# Designing a Minibinder for an IalB Family Protein

The target was an invasion associated locus B (IalB) family protein from an unclassified *Methylobacterium*; the sequence shown may be a single domain of it.

Target sequence: MRRVIETFGGWTLICDEEKRRRICNASQSIVTAAGGLAFSWSLAATKGGEPVFVLRAPVSGFPARTVTLDVAGQETVIRLPNCDAALCVGFLPLDAALVRQIKARAGVTIRYRVREGGDPVAIAASLDGLGAAIGSIR

The site combined exposed strands with a smaller helical surface. The target's N-terminal strand, around Arg2 to Phe8, offered backbone for pairing and a greasy side chain at Ile5. Nearby strands added nonpolar Ile23, Ala44, Val54 and Phe91, interspersed with charged Asp16, Arg21 and Lys47. Farther along, Pro51, Leu94, Val99, Ile134 and Ile137 formed another largely nonpolar area.

The binder was an 89-residue minibinder. In the starting model, its first strand paired with the target's N-terminal strand, while its second helix lay across Arg21, Ile23 and the Pro51 to Ile137 area.

Starting binder sequence: MRRRYEFPIDDGFPERLRRALGDPSLYALTFVLVDEDDGRAYAQVELPRTPGQRNTYLLRDLRGEVVEYSADTLARFMRRFRRRLRRYL

The two are predicted to dock like this:
């Protein structure tokens, strides 16, 4: 078995390969200058095979435990209810609107607060490269 | 810009990954099993760690619970995933 790691723009495709078996994940991670995770998302699957993004952000100190995902000016508030001391996790199903933005290679801004009363944080990300990574998975 | 790396998963894999790409935790395979019935979320595959374990994967949830999956089980989920992706893209 080998691990193949390939980048497409800001997206990293990781595949474990053995004979005809291939297990893949596409992800994008943004780290701070200090090295901590500012945001990550991965395109993963449910047990039924439904595509779902897994989002991670450092919002454990913010009571609402939400991020705002802005894709080409379209905003969605996403709850990240599952937390440890550092990071919270939430899910965003892949839908037709988001597929259109993947094809368009849209810019993405993620906005959140680390704690109540803290300054807003804006993280720059992108869907550019995800379409190519998905093409490699299929 | 597109870069591609290939690593055999053997006893030397973690060190070769570190030398080539830095922090191995940034390049861990993430495979998520979402239990749709109870809304539990599972987020990260811990790798095949040794040659004797290369056919199994450890999934750690946010509560720290570890579940072991065979590569064949995950490959079945991947086949469903590829089928669903074709309907979207």
């Amino acid at each position: 078995m080998r691990r193949v790691i390939e980048t497409f723009g800001g997206w990293t495709l990781i595949c474990d390969e053995e004979k005809r078996r291939r297990i893949c994940n596409a992800s994008q991670s943004i780290v701070t200058a200090a090295g901590g995770l500012a945001f990550s998302w991965s395109l993963a699957a449910t047990k039924g095979g439904e595509p779902v993004f897994v989002l991670r952000a450092p919002v454990s100190g913010f009571p609402a435990r939400t991020v705002t995902l802005d894709v080409a000016g379209q905003e969605t508030v996403i709850r990240l209810p599952n937390c440890d001391a550092a990071l919270c996790v939430g899910f965003l199903p892949l839908d037709a609107a988001l597929v259109r933005q993947i094809k368009a290679r849209a810019g993405v801004t993620i906005r959140y607060r680390v704690r109540e009363g803290g300054d807003p944080v804006a993280i720059a990300a992108s869907l550019d490269g995800l379409g190519a990574a998905i093409g490699s998975i299929r | 810009m597109r870069r591609r790396y290939e690593f055999p998963i053997d006893d030397g894999f973690p060190e070769r990954l570190r030398r080539a790409l830095g922090d191995p935790s940034l390049y861990a395979l993430t495979f998520v099993l979402v239990d749709e019935d109870d809304g539990r979320a599972y987020a990260q595959v811990e790798l095949p760690r040794t040659p004797g374990q290369r056919n199994t994967y450890l999934l750690r949830d946010l509560r720290g619970e570890v579940v072991e999956y065979s590569a064949d089980t995950l490959a079945r989920f991947m086949r469903r995933f590829r089928r669903r992706l074709r309907r979207y893209l």

The structures and the effects on binding were all computed, not measured: each verdict reflects how a structure prediction model scored the interface. Each variant was compared with the parent, the best design up to that point.

## 1. p.Val34Tyr/p.Tyr88Ser

This variant joined a loop substitution, p.Val34Tyr, to one near the end of helix 2, p.Tyr88Ser. It came out behind the parent in the prediction, so the parent was kept.

Val34 had packed against the target's Thr46 and Phe91. Tyr34 kept Phe91, reached Val52 and gained backbone pairing with Ala45. At the other site, Tyr88 had covered Pro51, Leu94 and Val99, whereas Ser88 made only slight contact with Val99 and Lys103. A small, polar serine probably covered that nonpolar patch poorly, although the pair was never separated.

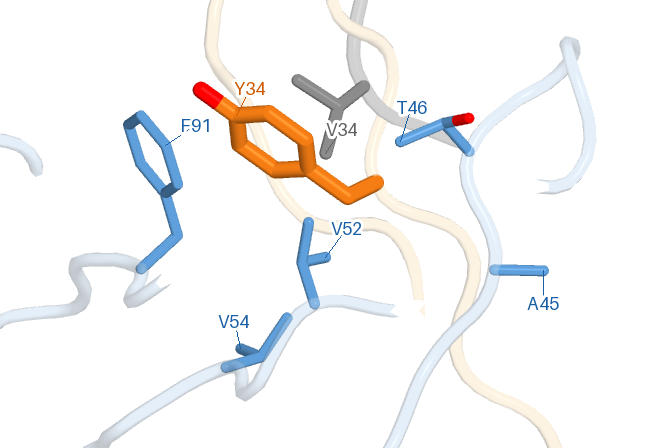
Binder p.Val34Tyr near target residues Ala45, Thr46, Val52, Val54 and Phe91, with the old side chain gray, the new one orange and the target's residues blue. Dashes in these pictures mark polar contacts in a single prediction; a bond that most other predictions lack is treated as absent in the text.

## 2. p.Glu36Thr/p.Ala71Asp

Here p.Glu36Thr, in a loop, accompanied p.Ala71Asp, in helix 2. The model considered this variant far less likely to bind, and the parent stayed in place.

In the parent, Glu36 hydrogen-bonded to the target's Thr46 and Ala71 rested against Arg21. The variant's placement on the target was too uncertain to read contacts from. Opposite charges might have suggested that Asp71 would suit Arg21, but the prediction offered no support for that, and the model could not show which substitution did the damage.

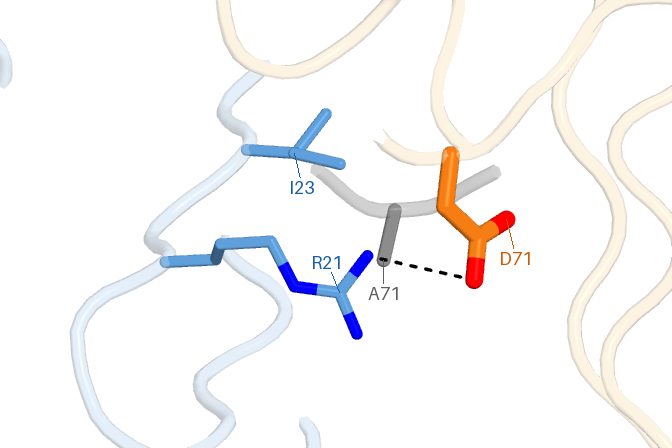
Binder p.Ala71Asp, shown with target residues Arg21 and Ile23.

## 3. p.Tyr27Pro

The next variant replaced a loop tyrosine with proline: p.Tyr27Pro. Predicted affinity decreased sharply, and the parent was unchanged.

Tyr27 had packed against the target's Ile5 and Thr12. Pro27 lost both and made only faint contact with Ile14 and Ser27. The likeliest reason is the loss of the large aromatic side chain that had covered Ile5. A new hydrogen bond from the binder's Asn55 to the target's Glu18 did not make up for it.

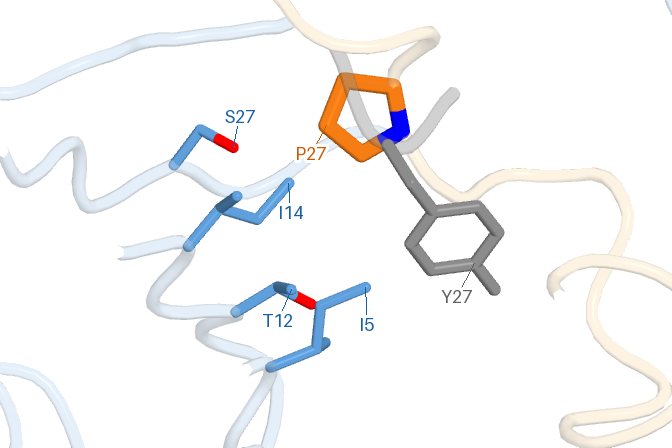
Binder p.Tyr27Pro beside target residues Ile5, Thr12, Ile14 and Ser27.

## 4. p.Val45Thr/p.Tyr88Leu

This variant paired p.Val45Thr, in strand 3, with p.Tyr88Leu, back at the helix 2 position seen in the first variant. It came out ahead in the prediction and became the new parent, carrying both substitutions forward.

Residue 45 had no steady contact with the target before or after. Leu88 kept Tyr88's packing on Pro51 and Leu94 but gave up Val99. The contact list therefore does not explain the gain. Leucine's nonpolar character at least fits this patch, but the credit cannot be divided between the two substitutions.

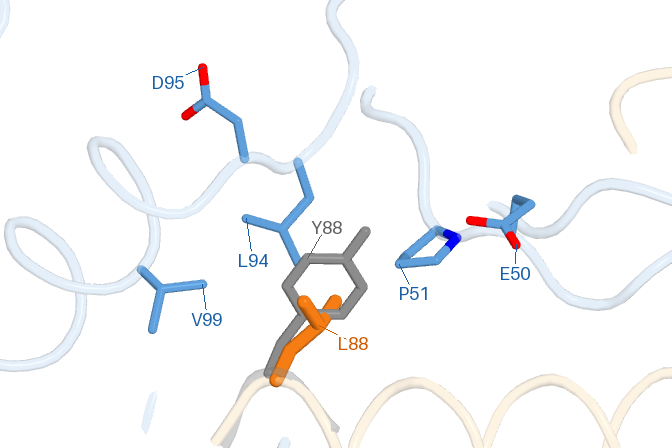
Binder p.Tyr88Leu near target residues Glu50, Pro51, Leu94, Asp95 and Val99.

## 5. p.Arg3Ala/p.Phe7His

Two substitutions fell in strand 1, which lies along the target's N-terminal strand: p.Arg3Ala and p.Phe7His. Together they were predicted to be severely harmful, and the parent was retained.

Arg3 had paired with the target's Thr7 through its backbone, and Phe7 had paired with Arg3 of the target while packing on Ile5. Ala3 kept only light contact with Ile5, Glu6 and Thr7, and His7 had no steady contact at all. Histidine is more polar than phenylalanine, which probably suited Ile5 less well. The binder's Tyr27 also lost its hold on Ile5 and Thr12, so the disturbance spread beyond the edited residues.

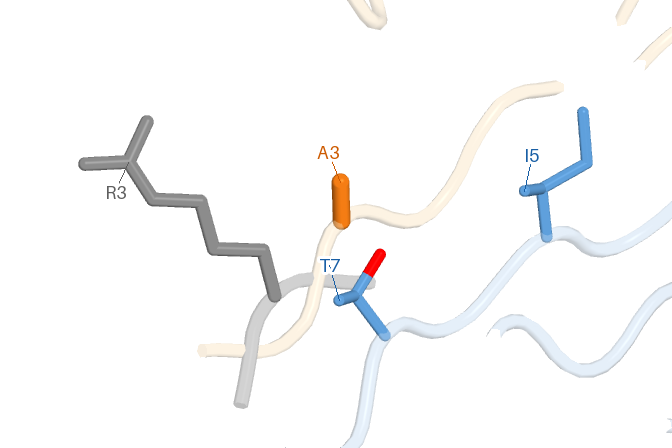
Binder p.Arg3Ala facing target residues Ile5 and Thr7.

## 6. p.Pro8Asp

At the end of strand 1, the variant carried p.Pro8Asp. The substitution was predicted to be harmless, with no meaningful change in affinity, and the parent remained as it was.

Both Pro8 and Asp8 only brushed the target's Met1 and Arg2. The new negative charge lay near Arg2 without forming a listed salt bridge, which is consistent with the flat result.

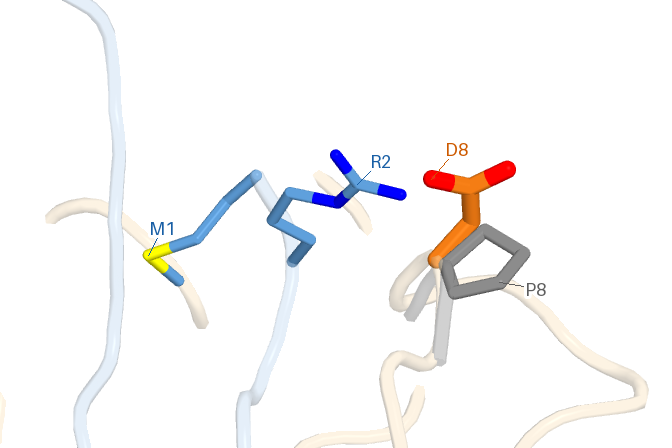
Binder p.Pro8Asp close to target residues Met1 and Arg2.

## 7. p.Met1Glu/p.Glu36Gln

This variant changed the binder's first residue, p.Met1Glu, and a loop residue, p.Glu36Gln. Predicted affinity decreased, and neither substitution was carried forward.

The edited positions hardly changed their contacts: residue 1 still grazed the target's Thr7 and Gly9, and residue 36 still packed on Thr46. The one listed loss lay elsewhere, in a backbone hydrogen bond from the binder's Tyr27 to the target's Arg3. Nothing in these contacts ties the decline to either substitution.

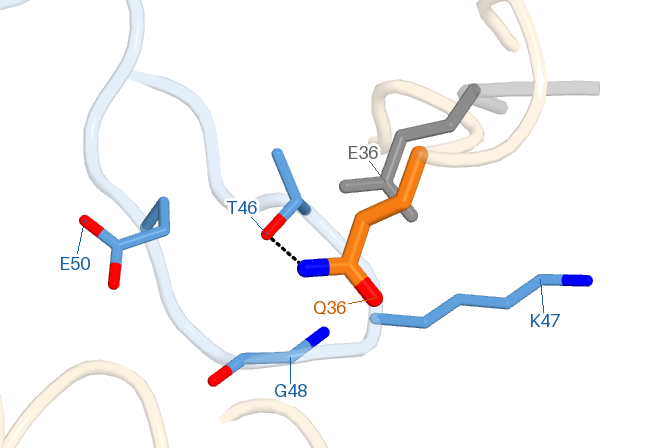
Binder p.Glu36Gln around target residues Thr46, Lys47, Gly48 and Glu50.

## 8. p.Met78Gln

In helix 2, p.Met78Gln exchanged a nonpolar side chain for a polar one of similar length. By the model, the variant was about as likely to bind as the parent, which was kept.

Gln78 still packed on the target's Ile23 and Cys24, and its side chain added a hydrogen bond to the backbone of Cys24. Elsewhere, the binder's Arg80 lost packing on Gly48 and Phe81 lost Ile137. The new polar contact may have offset such losses.

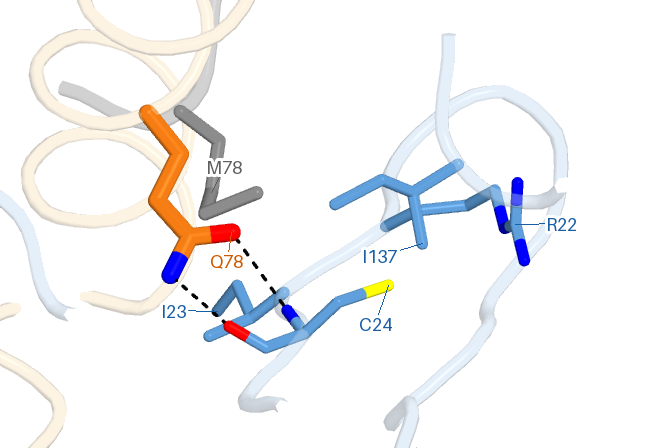
Binder p.Met78Gln against target residues Arg22, Ile23, Cys24 and Ile137.

## 9. p.Leu29Val/p.Val32Ala

Two nonpolar residues were trimmed together: p.Leu29Val, in a loop, and p.Val32Ala, in strand 2. The variant fell far behind in the prediction, leaving the parent unchanged.

Leu29 had packed on the target's Asn25; Val29 instead made a backbone hydrogen bond to it. Val32 had packed on Ala44 and Val54 and paired with the backbone of Ala45, but Ala32 retained only Ala44. The smaller side chains probably filled the interface less well, though the two effects cannot be told apart.

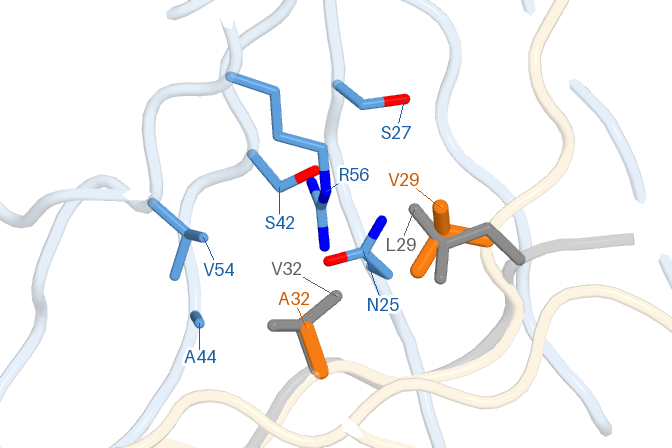
Binder p.Leu29Val/p.Val32Ala near target residues Asn25, Ser27, Ser42, Ala44, Val54 and Arg56.

## 10. p.Tyr42Arg

The loop before strand 3 received p.Tyr42Arg. This substitution was predicted to be helpful, and the variant became the new parent.

Tyr42 had no steady contact with the target, and Arg42 only skimmed Phe91. Most of the visible gains belonged to other binder residues: Ala43 packed on Phe91, Leu29 on Arg3, and Thr30 hydrogen-bonded to Arg56. Arg42's own contact is too slight to account for the improvement.

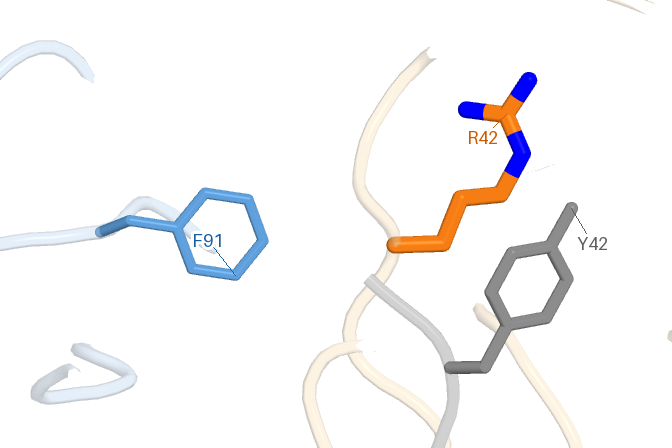
Binder p.Tyr42Arg near target residue Phe91, with the old binder laid onto the new pose.

## 11. p.Phe31Trp/p.Leu33Glu

This variant combined p.Phe31Trp, in strand 2, with p.Leu33Glu, in the loop just after it. It was much less likely to bind, by the model, and the parent held.

Phe31 had packed on the target's Ile23; Trp31 packed on Ala45 instead. Glu33 kept Leu33's contact with Lys47 and added a salt bridge, as opposite charges would allow. Even so, that attraction did not rescue the pair. Leaving Ile23 less well covered may have contributed, and the binder's Thr30 also lost contacts with Val54 and Arg56.

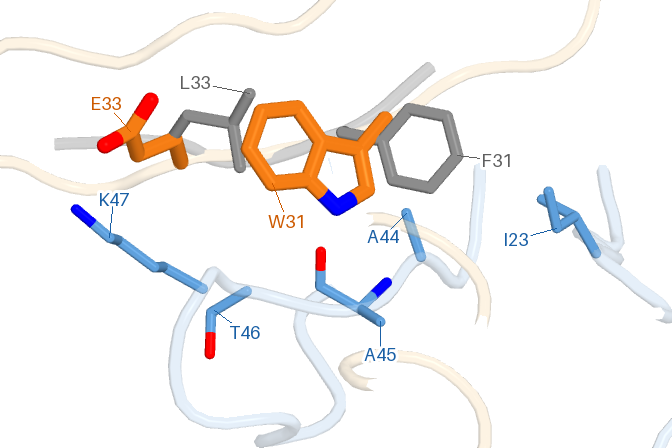
Binder p.Phe31Trp/p.Leu33Glu among target residues Ile23, Ala44, Ala45, Thr46 and Lys47.

## 12. p.Ala71Pro

Position 71 in helix 2 was revisited, this time alone, with p.Ala71Pro. Predicted affinity dropped steeply, and the parent was not replaced.

Both Ala71 and Pro71 packed on the target's Arg21, so the local contact does not reveal the problem. Proline commonly disrupts helices, making a strained helix 2 a reasonable inference. Contacts also disappeared at a distance, including those of the binder's Tyr27 with Ile5 and Thr12.

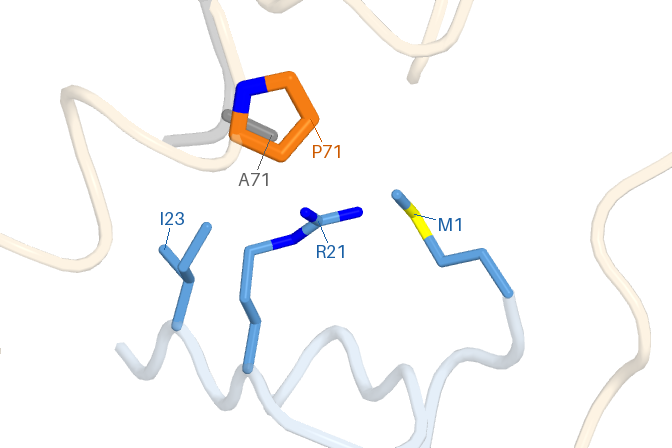
Binder p.Ala71Pro beside target residues Met1, Arg21 and Ile23.

## 13. p.Leu85Phe

Farther along helix 2, p.Leu85Phe put an aromatic ring in place of leucine. The variant came out behind in the prediction, and the parent was kept.

Leu85 had packed on the target's Pro51, Ile134, Ile137 and Arg138. Phe85 kept Pro51 and Ile134 but exchanged the other two for Leu43 and Leu94. Both side chains are nonpolar, so the larger size of phenylalanine may have been what fitted poorly; the binder's Phe81 lost its contact with Ile137 as well.

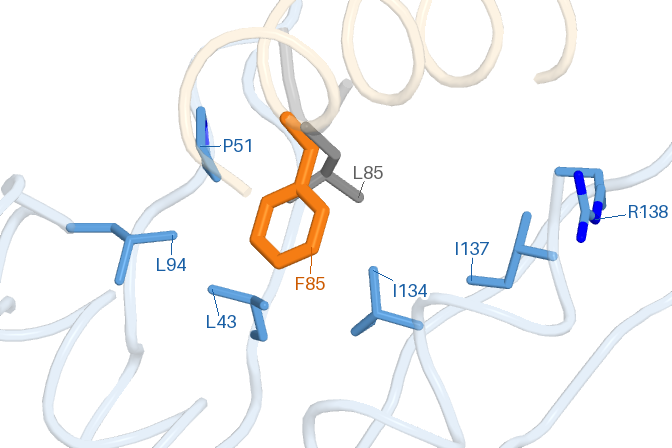
Binder p.Leu85Phe with target residues Leu43, Pro51, Leu94, Ile134, Ile137 and Arg138.

## 14. p.Ala41Pro

Next to the arginine introduced at position 42, the variant carried p.Ala41Pro in the same loop. Predicted affinity increased, and this variant became the parent.

Ala41 had barely reached the target's Phe91, while Pro41 packed against it. Proline's larger nonpolar surface probably suited the aromatic residue better.

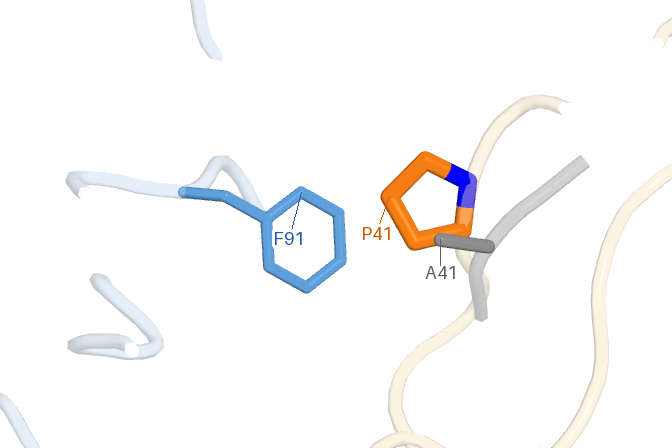
Binder p.Ala41Pro next to target residue Phe91.

## 15. p.Ala71Pro

The helix 2 substitution p.Ala71Pro was tested again, now in the parent containing Pro41. It was again predicted to be strongly harmful, and the parent stood.

Residue 71 still packed on the target's Arg21. Losses appeared elsewhere: the binder's Leu26 left Val31, Leu29 left Asn25 and Thr30 left Val54. As before, proline's poor fit within a helix is the likely explanation.

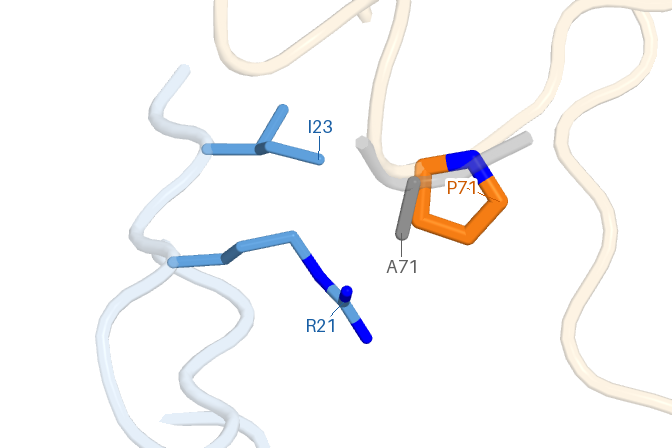
Binder p.Ala71Pro near target residues Arg21 and Ile23, in the later parent.

## 16. p.Ile9Gln

The last variant placed a polar side chain in the loop after strand 1, through p.Ile9Gln. It ranked far behind the parent in predicted binding and was not carried forward.

Ile9 had packed on the target's Met1, Arg2, Arg3 and Asp16 while pairing with Met1 through its backbone. Gln9 kept the backbone pairing but lost all the listed packing. The loss of nonpolar surface, especially against Met1, is a plausible cause.

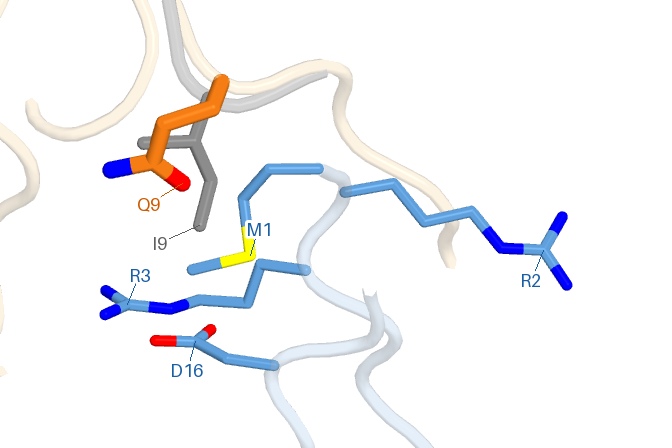
Binder p.Ile9Gln around target residues Met1, Arg2, Arg3 and Asp16.

## The final design

The best design was the parent from variant 14, carrying p.Ala41Pro/p.Tyr42Arg/p.Val45Thr/p.Tyr88Leu. Its predicted binding was far better than that of the starting design, and its interface was modelled with confidence.

Final binder sequence: MRRRYEFPIDDGFPERLRRALGDPSLYALTFVLVDEDDGRPRAQTELPRTPGQRNTYLLRDLRGEVVEYSADTLARFMRRFRRRLRRLL

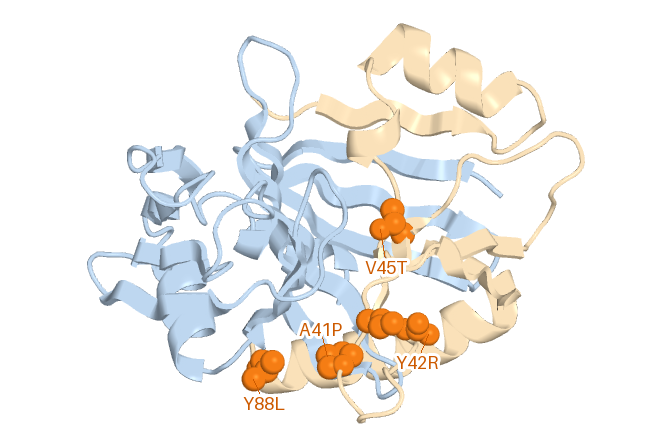
The whole final complex, with the target pale blue, the binder pale orange and the side chains that differ from the start shown as orange spheres.

## What this target wants from a binder

The predictions favor keeping strand 1 paired with the target's N-terminal strand. Around it, they favor an aromatic Tyr27 over Ile5 and Thr12 and a nonpolar Ile9 beside Met1. Arg3 and Phe7 also appear worth keeping, although they were changed only together.

In helix 2, alanine is favored at position 71, against Arg21: proline failed there twice, while aspartate failed only in a pair. Leucine is favored over phenylalanine at 85. At 88, leucine appeared in a winning pair and serine in a losing one, which hints at a nonpolar preference near Pro51 and Leu94. Position 78 tolerated either methionine or glutamine.

Near Phe91, proline at 41 and arginine at 42 are both favored, though the reason for arginine remains unclear. In and around strand 2, the predictions advise against trimming Leu29 and Val32 together, or replacing Phe31 and Leu33 together, even when a new salt bridge to Lys47 results.

Overall, the predictions favor well-fitted nonpolar side chains over greasy patches, an undisturbed helix 2, and caution about trading established packing for a single polar contact.